The target is UPF0102 protein CW354_07245, from Parvularculaceae.

Target sequence: MTPGAETDRRRRAERGGRRAEFLASLTLMLKGFAILERRFKTPAGEIDLIAKRGPLLVFAKVKARGTADQAVEAVTASARRRIERAAGLFLARRAHLAECVMRYDILAVSGLRVRHKPDAWREGE

Starting antibody Fv, numbered sequentially along each chain: VH: QVQLVQSGAEVKKPGASVKVSCKASGYTRFTYIMHWVRQAPGQGLEYMGWINPNNGLTNYAQKFQGRVTMTRDTSISTVYMEVRRLRSDDTAVYYCATGGEGRKVWGQGTLVTVSS VL: DIVMTQSPSSLSASVGDRVTITCRASQNIDKYLHWYQHEPGKAPKLLIYAASKLGGGVTSRFSGSGSGTDFTLTISTLQPEDFATYYCLQHESNPFTFGGGTKVDIK

In silico complex, binder last:
Amino acid sequence: MTPGAETDRRRRAERGGRRAEFLASLTLMLKGFAILERRFKTPAGEIDLIAKRGPLLVFAKVKARGTADQAVEAVTASARRRIERAAGLFLARRAHLAECVMRYDILAVSGLRVRHKPDAWREGE
Amino acid sequence: QVQLVQSGAEVKKPGASVKVSCKASGYTRFTYIMHWVRQAPGQGLEYMGWINPNNGLTNYAQKFQGRVTMTRDTSISTVYMEVRRLRSDDTAVYYCATGGEGRKVWGQGTLVTVSS
Amino acid sequence: DIVMTQSPSSLSASVGDRVTITCRASQNIDKYLHWYQHEPGKAPKLLIYAASKLGGGVTSRFSGSGSGTDFTLTISTLQPEDFATYYCLQHESNPFTFGGGTKVDIK
Repeated sequence: MTPGAETDRRRRAERGGRRAEFLASLTLMLKGFAILERRFKTPAGEIDLIAKRGPLLVFAKVKARGTADQAVEAVTASARRRIERAAGLFLARRAHLAECVMRYDILAVSGLRVRHKPDAWREGE
Repeated sequence: QVQLVQSGAEVKKPGASVKVSCKASGYTRFTYIMHWVRQAPGQGLEYMGWINPNNGLTNYAQKFQGRVTMTRDTSISTVYMEVRRLRSDDTAVYYCATGGEGRKVWGQGTLVTVSS
Repeated sequence: DIVMTQSPSSLSASVGDRVTITCRASQNIDKYLHWYQHEPGKAPKLLIYAASKLGGGVTSRFSGSGSGTDFTLTISTLQPEDFATYYCLQHESNPFTFGGGTKVDIK
């Protein structure tokens, strides 16, 4: 692998990830969600999208995978815990949202197709 | 849909502890936080804190920090609120409440009397 | 803690009167304010959420307004069932805090 090929591959992967996040956010907006945060980073973890629709507060993981099933399976127990910790820090900064129902979703993006897996996991299970 | 049933009235001596239960029926997949509020005789409503039954996250008003512990047992859809080192001014009706912004469900209240 | 100051602390009114109750926050709480109605011996009842939105099943005689630090609850035409104590609650910051209450008595 040459240095230029490695750099180009990384740039393509970054563009793919950003496109996936854009398509995922558009999907949520079309479903009536307001996007509150994108790429929310904390020392404990990162959340790709945070969105709200009425009483429902969604912490979403976006996966740019070939199939939706692969994307769901790829979210490990360790990744889930990091998202849960980041969600707790987000809520600490936004106390008014504590009254919302929290839900963890996965959005799998393949090409232009977005598969939305609502309620993909629950904390402590 | 959701109904909250609290444990019965209690009489305690100063220095003791009390643990009030709040059982939810009609438990839903998306559980809201459980609020705890009290009202002492002749006084206004006082916010004590909340617990998230899904993850156990809590927040306590400063006045109660160190004396109050809220816990949950998801297997029986129940939240508990314990006050330690009771004083006579802890005599109050204690309420649990849950629900979204636009609709709240309240427990019936639990009278705790602290007297020697 | 955010202090919520209600006024008046009590008032006397007749059936049919327009009643206005105010709540002031010690700092900006945006629109994160609820109004509750409370009768002794009963659980509190949510009337208004997000400063101005009507709670589920609540009659449109009740309305709320304001944002930031100054908030108002209005009862347009007082009914016999409206004689109670009214509380504002802020939920912008932990811990959530109630105002001191406004008792509405029959004149």

Every structure and binding effect described here is computed rather than measured.

## Variant 1

VH Arg29 rests against the like-charged target Arg122, VH Phe30 has no steady contact, VH Asn54 grazes target Glu123, and VL Glu92 grazes target Ala95 and His96. Does changing VH Arg29 to Thr, VH Phe30 to Tyr, VH Asn54 to Tyr and VL Glu92 to Tyr improve complementarity?

No, predicted binding worsens, and the starting design remains the incumbent, the best so far. No reliable bound arrangement emerges, so contacts cannot explain the loss.

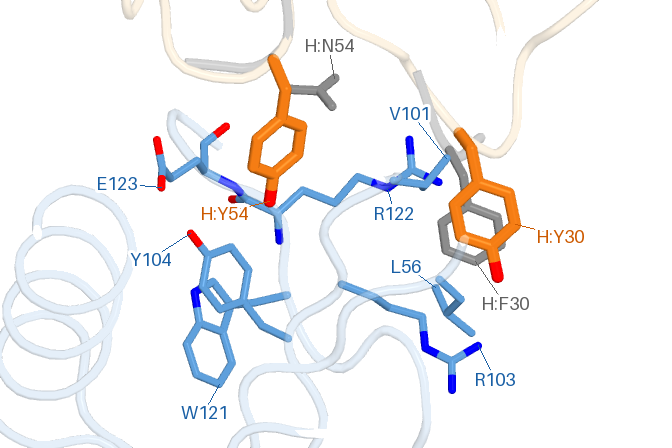
VH Asn54 to Tyr and Phe30 to Tyr are overlaid on the earlier pose near target Val101, Arg122 and Glu123, with old side chains gray, new ones orange and target residues blue. These views use one predicted model apiece and draw its polar contacts as dashes; some don't hold up in repeat predictions, and the text doesn't count them.

## Variant 2

VH Ile33 packs against target Ala98 and Glu99, and VH Asn55 against target Glu123. VH Arg29 meets target Arg122, while VH Phe30 lacks a partner. Does changing VH Arg29 to Lys, Phe30 to Arg, Ile33 to Leu and Asn55 to Leu improve binding?

No, the prediction is roughly neutral, and the incumbent stays. VH Leu55 reaches target Met102 and Tyr104, and VH Arg30 reaches target Val101. However, hydrogen bonds from VH His35 to target Glu99 and from VL Tyr32 to target His96 disappear, so gains and losses may cancel.

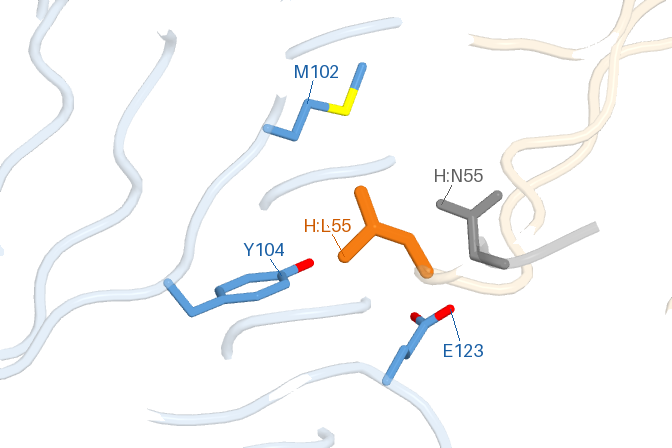
VH Asn55 to Leu is shown with target Met102, Tyr104 and Glu123.

## Variant 3

VH Arg29 leans on target Arg122, and VL Asn94 in CDR-L3 brushes target Ala95. Does changing VH Arg29 to Phe and VL Asn94 to Phe disrupt association with the target?

Yes, predicted association is severely disrupted. Removing a like-charge pairing is not enough here, and without a dependable structure neither substitution can be singled out.

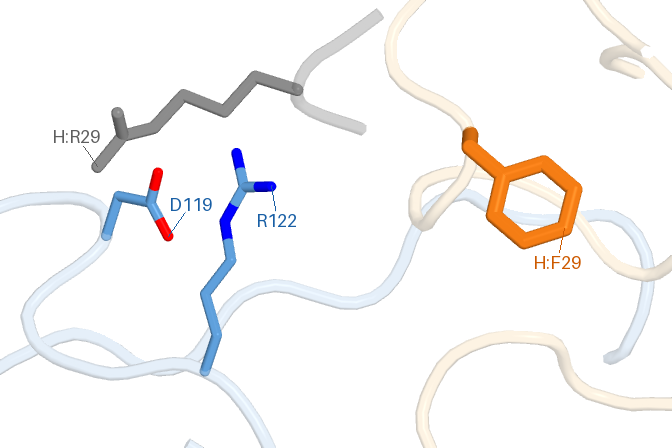
VH Arg29 to Phe is overlaid on the earlier pose near target Asp119 and Arg122.

## Variant 4

In CDR-H2, VH Asn54 only just reaches target Glu123, while VH Asn55 lies against it. Does changing VH Asn54 to Tyr and Asn55 to Ile improve complementarity?

Yes, predicted binding improves, and this variant becomes the incumbent. VH Tyr54 lies against target Met102, Arg103 and Arg122 and hydrogen-bonds to target Asp119. VH Ile55 covers target Met102 and Tyr104, and the VH Gly56 backbone bonds to target Glu123. Larger, less polar side chains probably cover this target strand better, though their separate contributions are unknown.

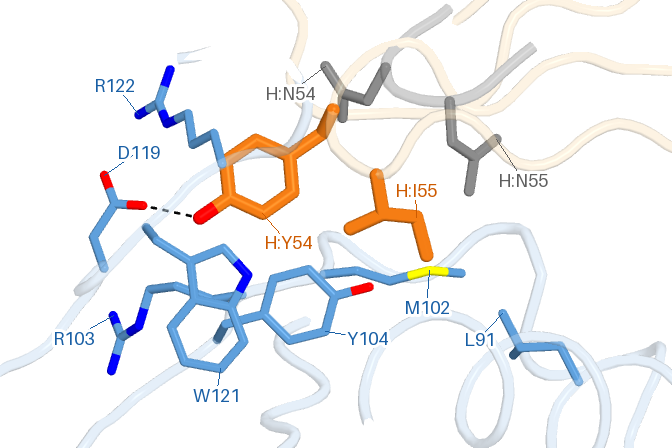
VH Asn54 to Tyr and Asn55 to Ile are shown with target Met102, Tyr104, Asp119 and Arg122.

## Variant 5

VH Ile55 covers target Met102 and Tyr104, the VH Gly56 backbone bonds to target Glu123, and VL Tyr32 rests on target His96. Does changing VH Ile55 to Asp, VH Gly56 to Lys and VL Tyr32 to Leu improve binding?

No, it makes predicted binding far worse. The variant cannot be placed reliably, but burying a charged aspartate against a largely nonpolar patch is one plausible cost.

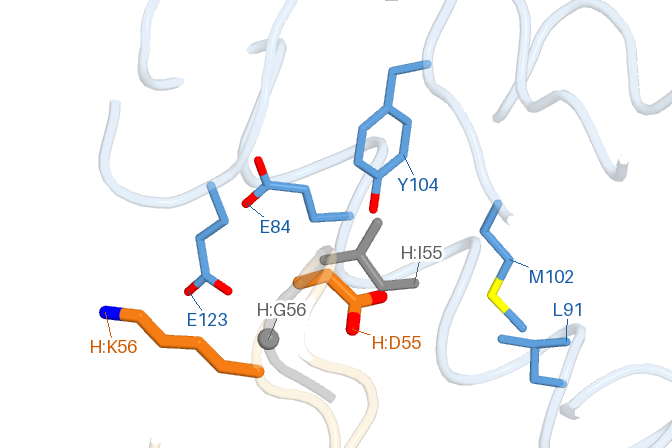
VH Ile55 to Asp and Gly56 to Lys are overlaid on the earlier pose near target Met102, Tyr104 and Glu123.

## Variant 6

VH Thr28 and VH Arg103 have no lasting contacts, VH Asn52 skims target Met102, and VL Glu92 skims target Ala95 and His96. Does changing VH Thr28 to Asn, VH Asn52 to Glu, VH Arg103 to Leu and VL Glu92 to Ser disrupt association?

Yes, computed association is much weaker. No trustworthy structure shows why, although a new charge beside the hydrophobic target Met102 could contribute.

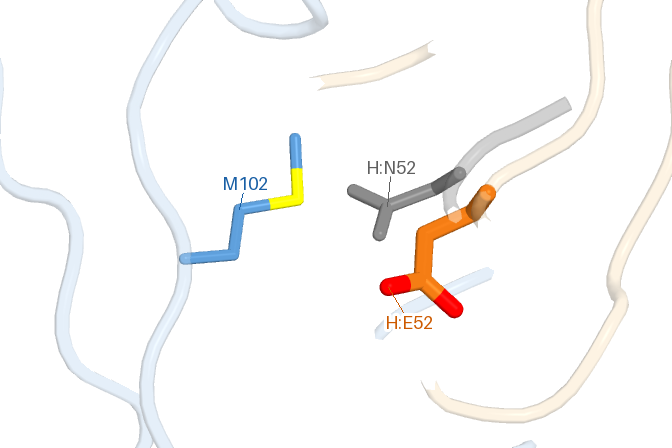
VH Asn52 to Glu is overlaid on the earlier pose beside target Met102.

## Variant 7

VH Tyr32 touches target Cys100 and Val101, and VH Tyr54 engages target Met102, Arg103, Asp119 and Arg122. VH Gly100 grazes target Glu99, and VL Tyr32 meets target His96. Does changing VH Tyr32 to Trp, VH Tyr54 to Asn, VH Gly100 to Ala and VL Tyr32 to Phe improve complementarity?

No, modelled binding worsens. VH Trp32 retains target Val101 and VL Phe32 retains target His96, but VH Asn54 merely brushes target Glu123, and VH Ile55 loses target Tyr104. A looser CDR-H2 fit is a likely contributor.

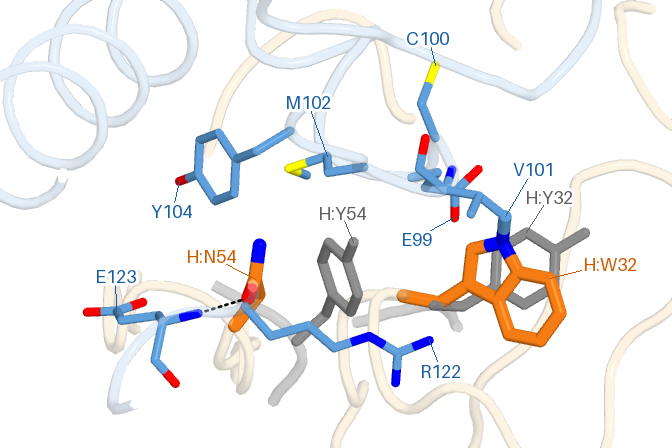
VH Tyr54 to Asn and Tyr32 to Trp are shown with target Val101, Met102, Arg122 and Glu123.

## Variant 8

VH Ile33 sits on target Ala98, while VH Tyr54 spans target Met102, Arg103, Asp119 and Arg122. Does changing VH Ile33 to Phe and Tyr54 to Trp improve binding?

No, it is predicted to make binding far worse. The binder shifts: VH Phe33 touches target Leu91 and Ala98, VH Trp54 lands on target Glu123 and Gly124, and VH Trp50 trades target Ala98 for Ala92. The added bulk may not fit the previous arrangement.

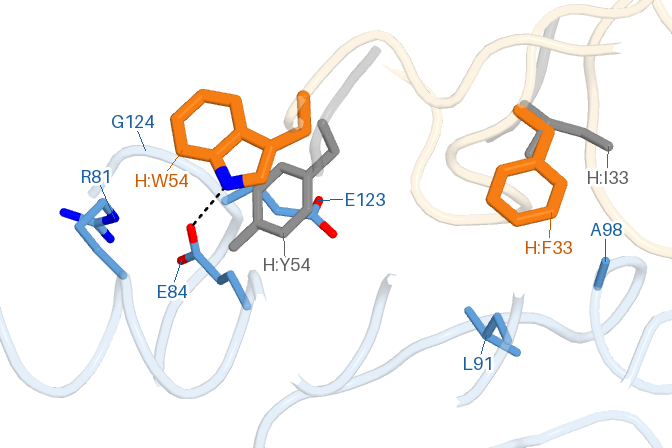
VH Tyr54 to Trp and Ile33 to Phe appear near target Leu91, Ala98 and Glu123, with the old binder overlaid on the new pose.

## Variant 9

VH Ile55 contacts target Met102 and Tyr104, VH Leu57 lies over target Gly88, and VL Tyr32 meets target His96. Does changing VH Ile55 to Tyr, VH Leu57 to Ser and VL Tyr32 to Thr disrupt association?

Yes, predicted association suffers greatly, and the binder's placement is uncertain. Enlarging one packed side chain while shrinking the others may cause both crowding and gaps.

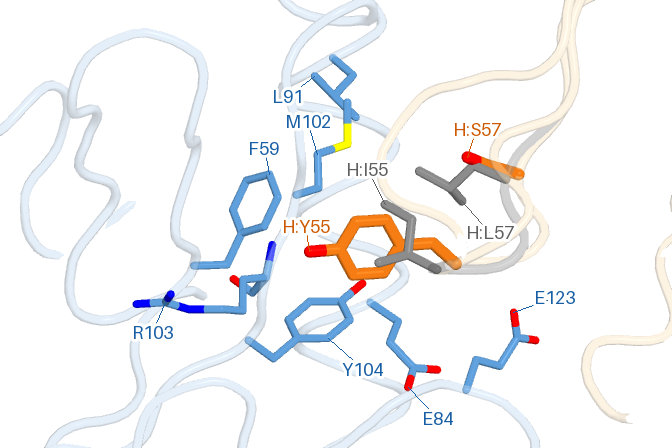
VH Ile55 to Tyr and Leu57 to Ser are overlaid on the earlier pose near target Leu91, Met102 and Tyr104.

## Variant 10

VH Arg29 meets target Arg122, VH Ile33 meets target Ala98, and VH Lys104 forms a salt bridge with target Glu99. VL Asn94 skims target Leu91, Ala92 and Ala95. Does changing VH Arg29 to Phe, VH Ile33 to Ala, VH Lys104 to Arg and VL Asn94 to Phe improve complementarity?

No, computed binding worsens sharply, with no reliable contacts to interpret. Both substitutions from variant 3 recur, so the loss cannot simply be assigned to replacing the bridging lysine.

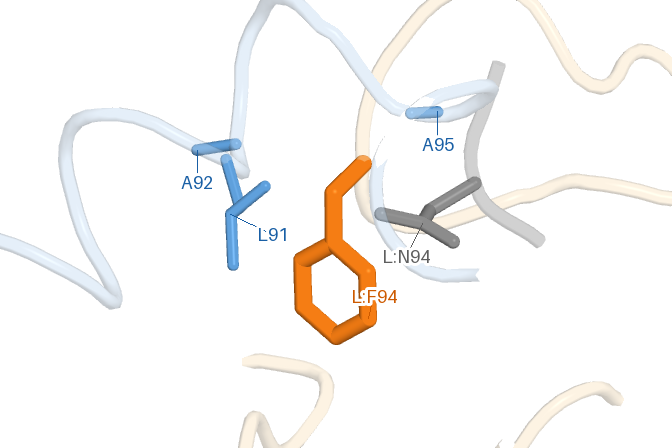
VL Asn94 to Phe is shown with target Leu91, Ala92 and Ala95.

## Variant 11

VH Arg29 touches target Arg122, and VH Tyr32 touches target Cys100 and Val101. VL Tyr32 rests on target His96, and VL His34 hydrogen-bonds to target Glu99. Does changing VH Arg29 to Trp, VH Tyr32 to Met, VL Tyr32 to Thr and VL His34 to Arg improve binding?

No, it makes predicted binding worse. VL Arg34 gains a salt bridge to target Glu99, but VH Trp29 and Met32 find no steady partners, and VL Thr32 hardly reaches target His96. Lost aromatic packing may outweigh the new charge pair.

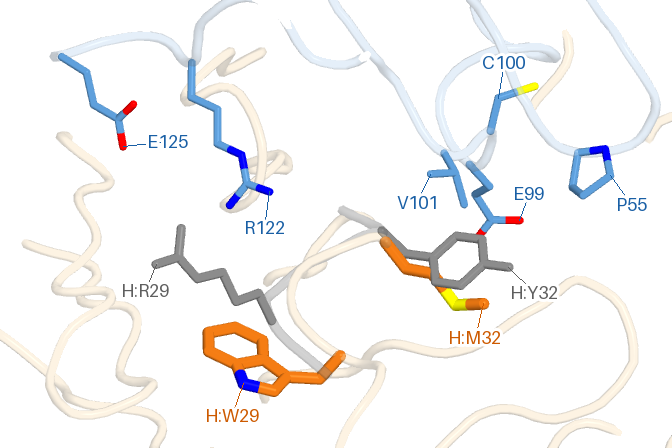
VH Tyr32 to Met and Arg29 to Trp are shown with target Cys100, Val101 and Arg122.

## Variant 12

VH Arg29 and Tyr54 both touch target Arg122, and the tyrosine also engages target Met102, Arg103 and Asp119. VL His91 shares a backbone hydrogen bond with target His96, while VL Glu92 grazes target Ala95 and His96. Does changing VH Arg29 to Gln, VH Tyr54 to Lys, VL His91 to Asn and VL Glu92 to Asn disrupt association?

No, predicted association is promoted, and all four substitutions enter the incumbent. VH Gln29 leaves target Arg122. VH Lys54 hydrogen-bonds to the target Met102 backbone, and VL Asn91 keeps the backbone bond to target His96 while nestling against that residue. These contacts may explain the gain. Charge relief is less convincing, because VH Lys54 now sits beside target Arg122.

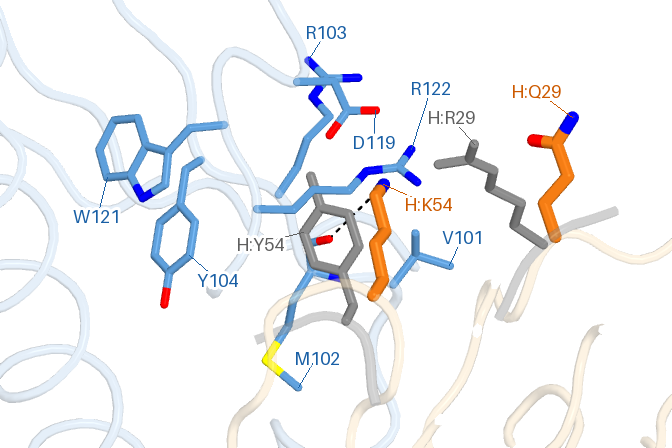
VH Tyr54 to Lys and Arg29 to Gln are shown with target Met102, Asp119 and Arg122.

## Variant 13

VH Ile33 rests on target Ala98. VL Asn94 skims target Leu91, Ala92 and Ala95, and VL Phe96 lies against target Ala95. Does changing VH Ile33 to Ala, VL Asn94 to Phe and VL Phe96 to Arg improve complementarity?

Yes, modelled binding improves, giving a new incumbent. VL Arg96 forms a salt bridge with target Glu99, and VL Phe94 meets target Ala92 through packing and a backbone hydrogen bond. VH Ala33 hardly reaches target Ala98 but may make room for VH Trp50, which gains target Leu91 and Met102. VH Ala33 and VL Phe94 also appear in the much poorer variant 10, so context probably matters.

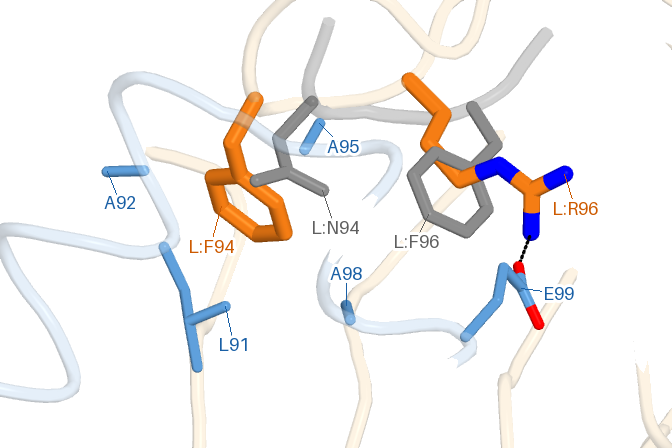
VL Asn94 to Phe and Phe96 to Arg are shown with target Ala92, Ala95 and Glu99.

## Variant 14

VH Tyr32 touches target Val101, and VH Ala33 grazes target Ala98. VL Asn91 and Asn92 make backbone hydrogen bonds with target His96 and Ala95, respectively. Does changing VH Tyr32 to Val, VH Ala33 to Pro, VL Asn91 to Leu and VL Asn92 to Lys improve binding?

No, it makes computed binding far worse. VH Pro33 reaches target Ala98 and Met102, but VH Trp50 and Asn52 lose that methionine. VL Leu91 keeps its backbone bond, whereas those at VL position 92 and VH Ile55 disappear. The new packing probably cannot repay these losses.

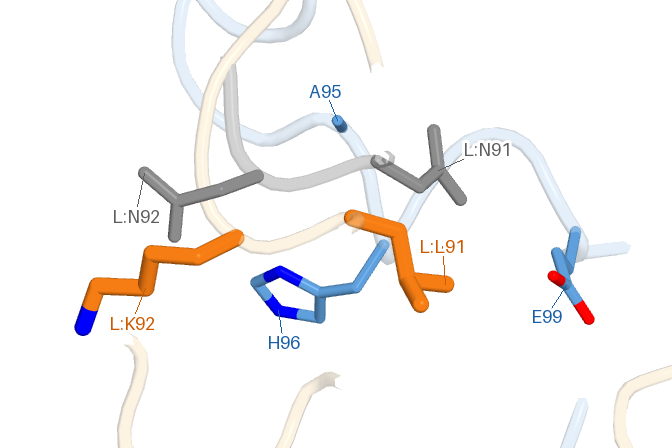
VL Asn91 to Leu and Asn92 to Lys are shown with target Ala95, His96 and Glu99.

## Variant 15

VH Tyr32 meets target Val101, VH Ile55 engages target Met102, Tyr104 and Glu123, VH Lys104 pairs with target Glu99, and VL Tyr32 meets target His96. Does changing VH Tyr32 to Trp, VH Ile55 to Trp, VH Lys104 to Ser and VL Tyr32 to Asn disrupt association?

Yes, predicted association is severely disrupted. The binder sits differently, with VH Trp55 against target Gly88, Leu91 and Met102. VH Ser104 has no steady partner, and VL Asn32 leaves target His96. Added bulk and the missing salt bridge may both contribute.

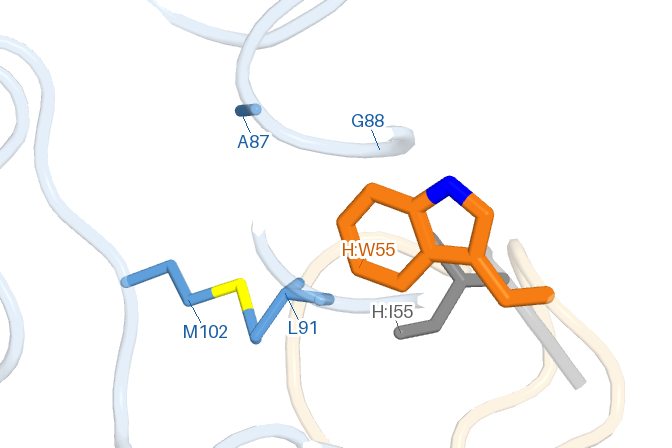
VH Ile55 to Trp appears near target Gly88, Leu91 and Met102, with the old binder overlaid on the new pose.

## Variant 16

VH Ala33 brushes target Ala98, VL Tyr32 rests on target His96, and VL Phe94 both covers and bonds to target Ala92. Does changing VH Ala33 to Ile, VL Tyr32 to Pro and VL Phe94 to Gly improve complementarity?

No, modelled binding worsens. VH Ile33 contacts target Ala98, and VL Pro32 still meets target His96. VL Gly94 keeps the backbone bond to target Ala92 but loses the packing, so reduced coverage and a more flexible loop are plausible costs.

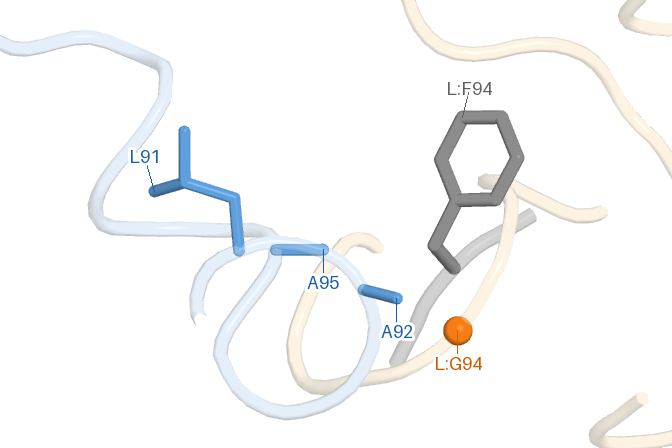
VL Phe94 to Gly is shown with target Leu91, Ala92 and Ala95.

## Variant 17

VH Leu57 covers target Ala87 and Gly88, and VH Lys104 pairs with target Glu99. VL Asn91 engages target Ala95 and His96, while VL Ser93 grazes target Ala92 and Ala95. Does changing VH Leu57 to Gln, VH Lys104 to Asp, VL Asn91 to Met and VL Ser93 to Asp improve binding?

No, it makes predicted binding far worse. VH Gln57 hydrogen-bonds to target Tyr104 and Glu123, VL Asp93 pairs with target Arg93, and VL Met91 preserves the earlier contacts. VH Asp104, however, loses the salt bridge, and reversing the charge near target Glu99 may outweigh the gains.

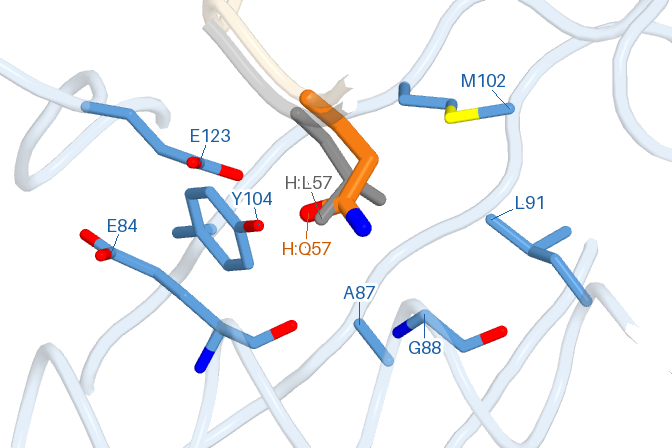
VH Leu57 to Gln is shown with target Ala87, Gly88, Tyr104 and Glu123.

## What the predictions favor

The best design is variant 13, which is predicted to bind far better than the start through a confidently modelled interface. It carries VH Gln29, Ala33, Lys54 and Ile55, with VL Asn91, Asn92, Phe94 and Arg96.

Final sequence: VH: QVQLVQSGAEVKKPGASVKVSCKASGYTQFTYAMHWVRQAPGQGLEYMGWINPKIGLTNYAQKFQGRVTMTRDTSISTVYMEVRRLRSDDTAVYYCATGGEGRKVWGQGTLVTVSS VL: DIVMTQSPSSLSASVGDRVTITCRASQNIDKYLHWYQHEPGKAPKLLIYAASKLGGGVTSRFSGSGSGTDFTLTISTLQPEDFATYYCLQNNSFPRTFGGGTKVDIK

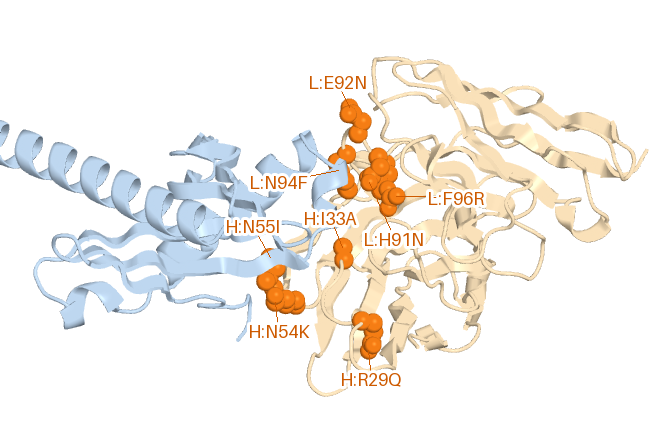
The final complex shows the target in pale blue and the binder in pale orange, with side chains that differ from the start as orange spheres.

The predictions favor positive and hydrogen-bonding partners around target Glu99, here VH Lys104, VL Arg96 and VH His35. They also favor fitted hydrophobic cover: VH Ile55 on target Met102 and Tyr104, VH Leu57 on target Ala87 and Gly88, and VH Trp50 on target Leu91, Ala98 and Met102, alongside a small VH Ala33.

Aromatic side chains suit target Val101 (VH Tyr32), His96 (VL Tyr32) and Ala92 (VL Phe94). VH Lys54 and the backbones of VL Asn91, Asn92 and Phe94 supply hydrogen bonds to the target backbone.

The predictions disfavor variants that replace VH Lys104 or either chain's Tyr32, put an acid or a large ring at VH position 55, or enlarge VH positions 33 and 54 together. Because every variant combines substitutions, these preferences are inferred from combinations, and no single residue's contribution is established.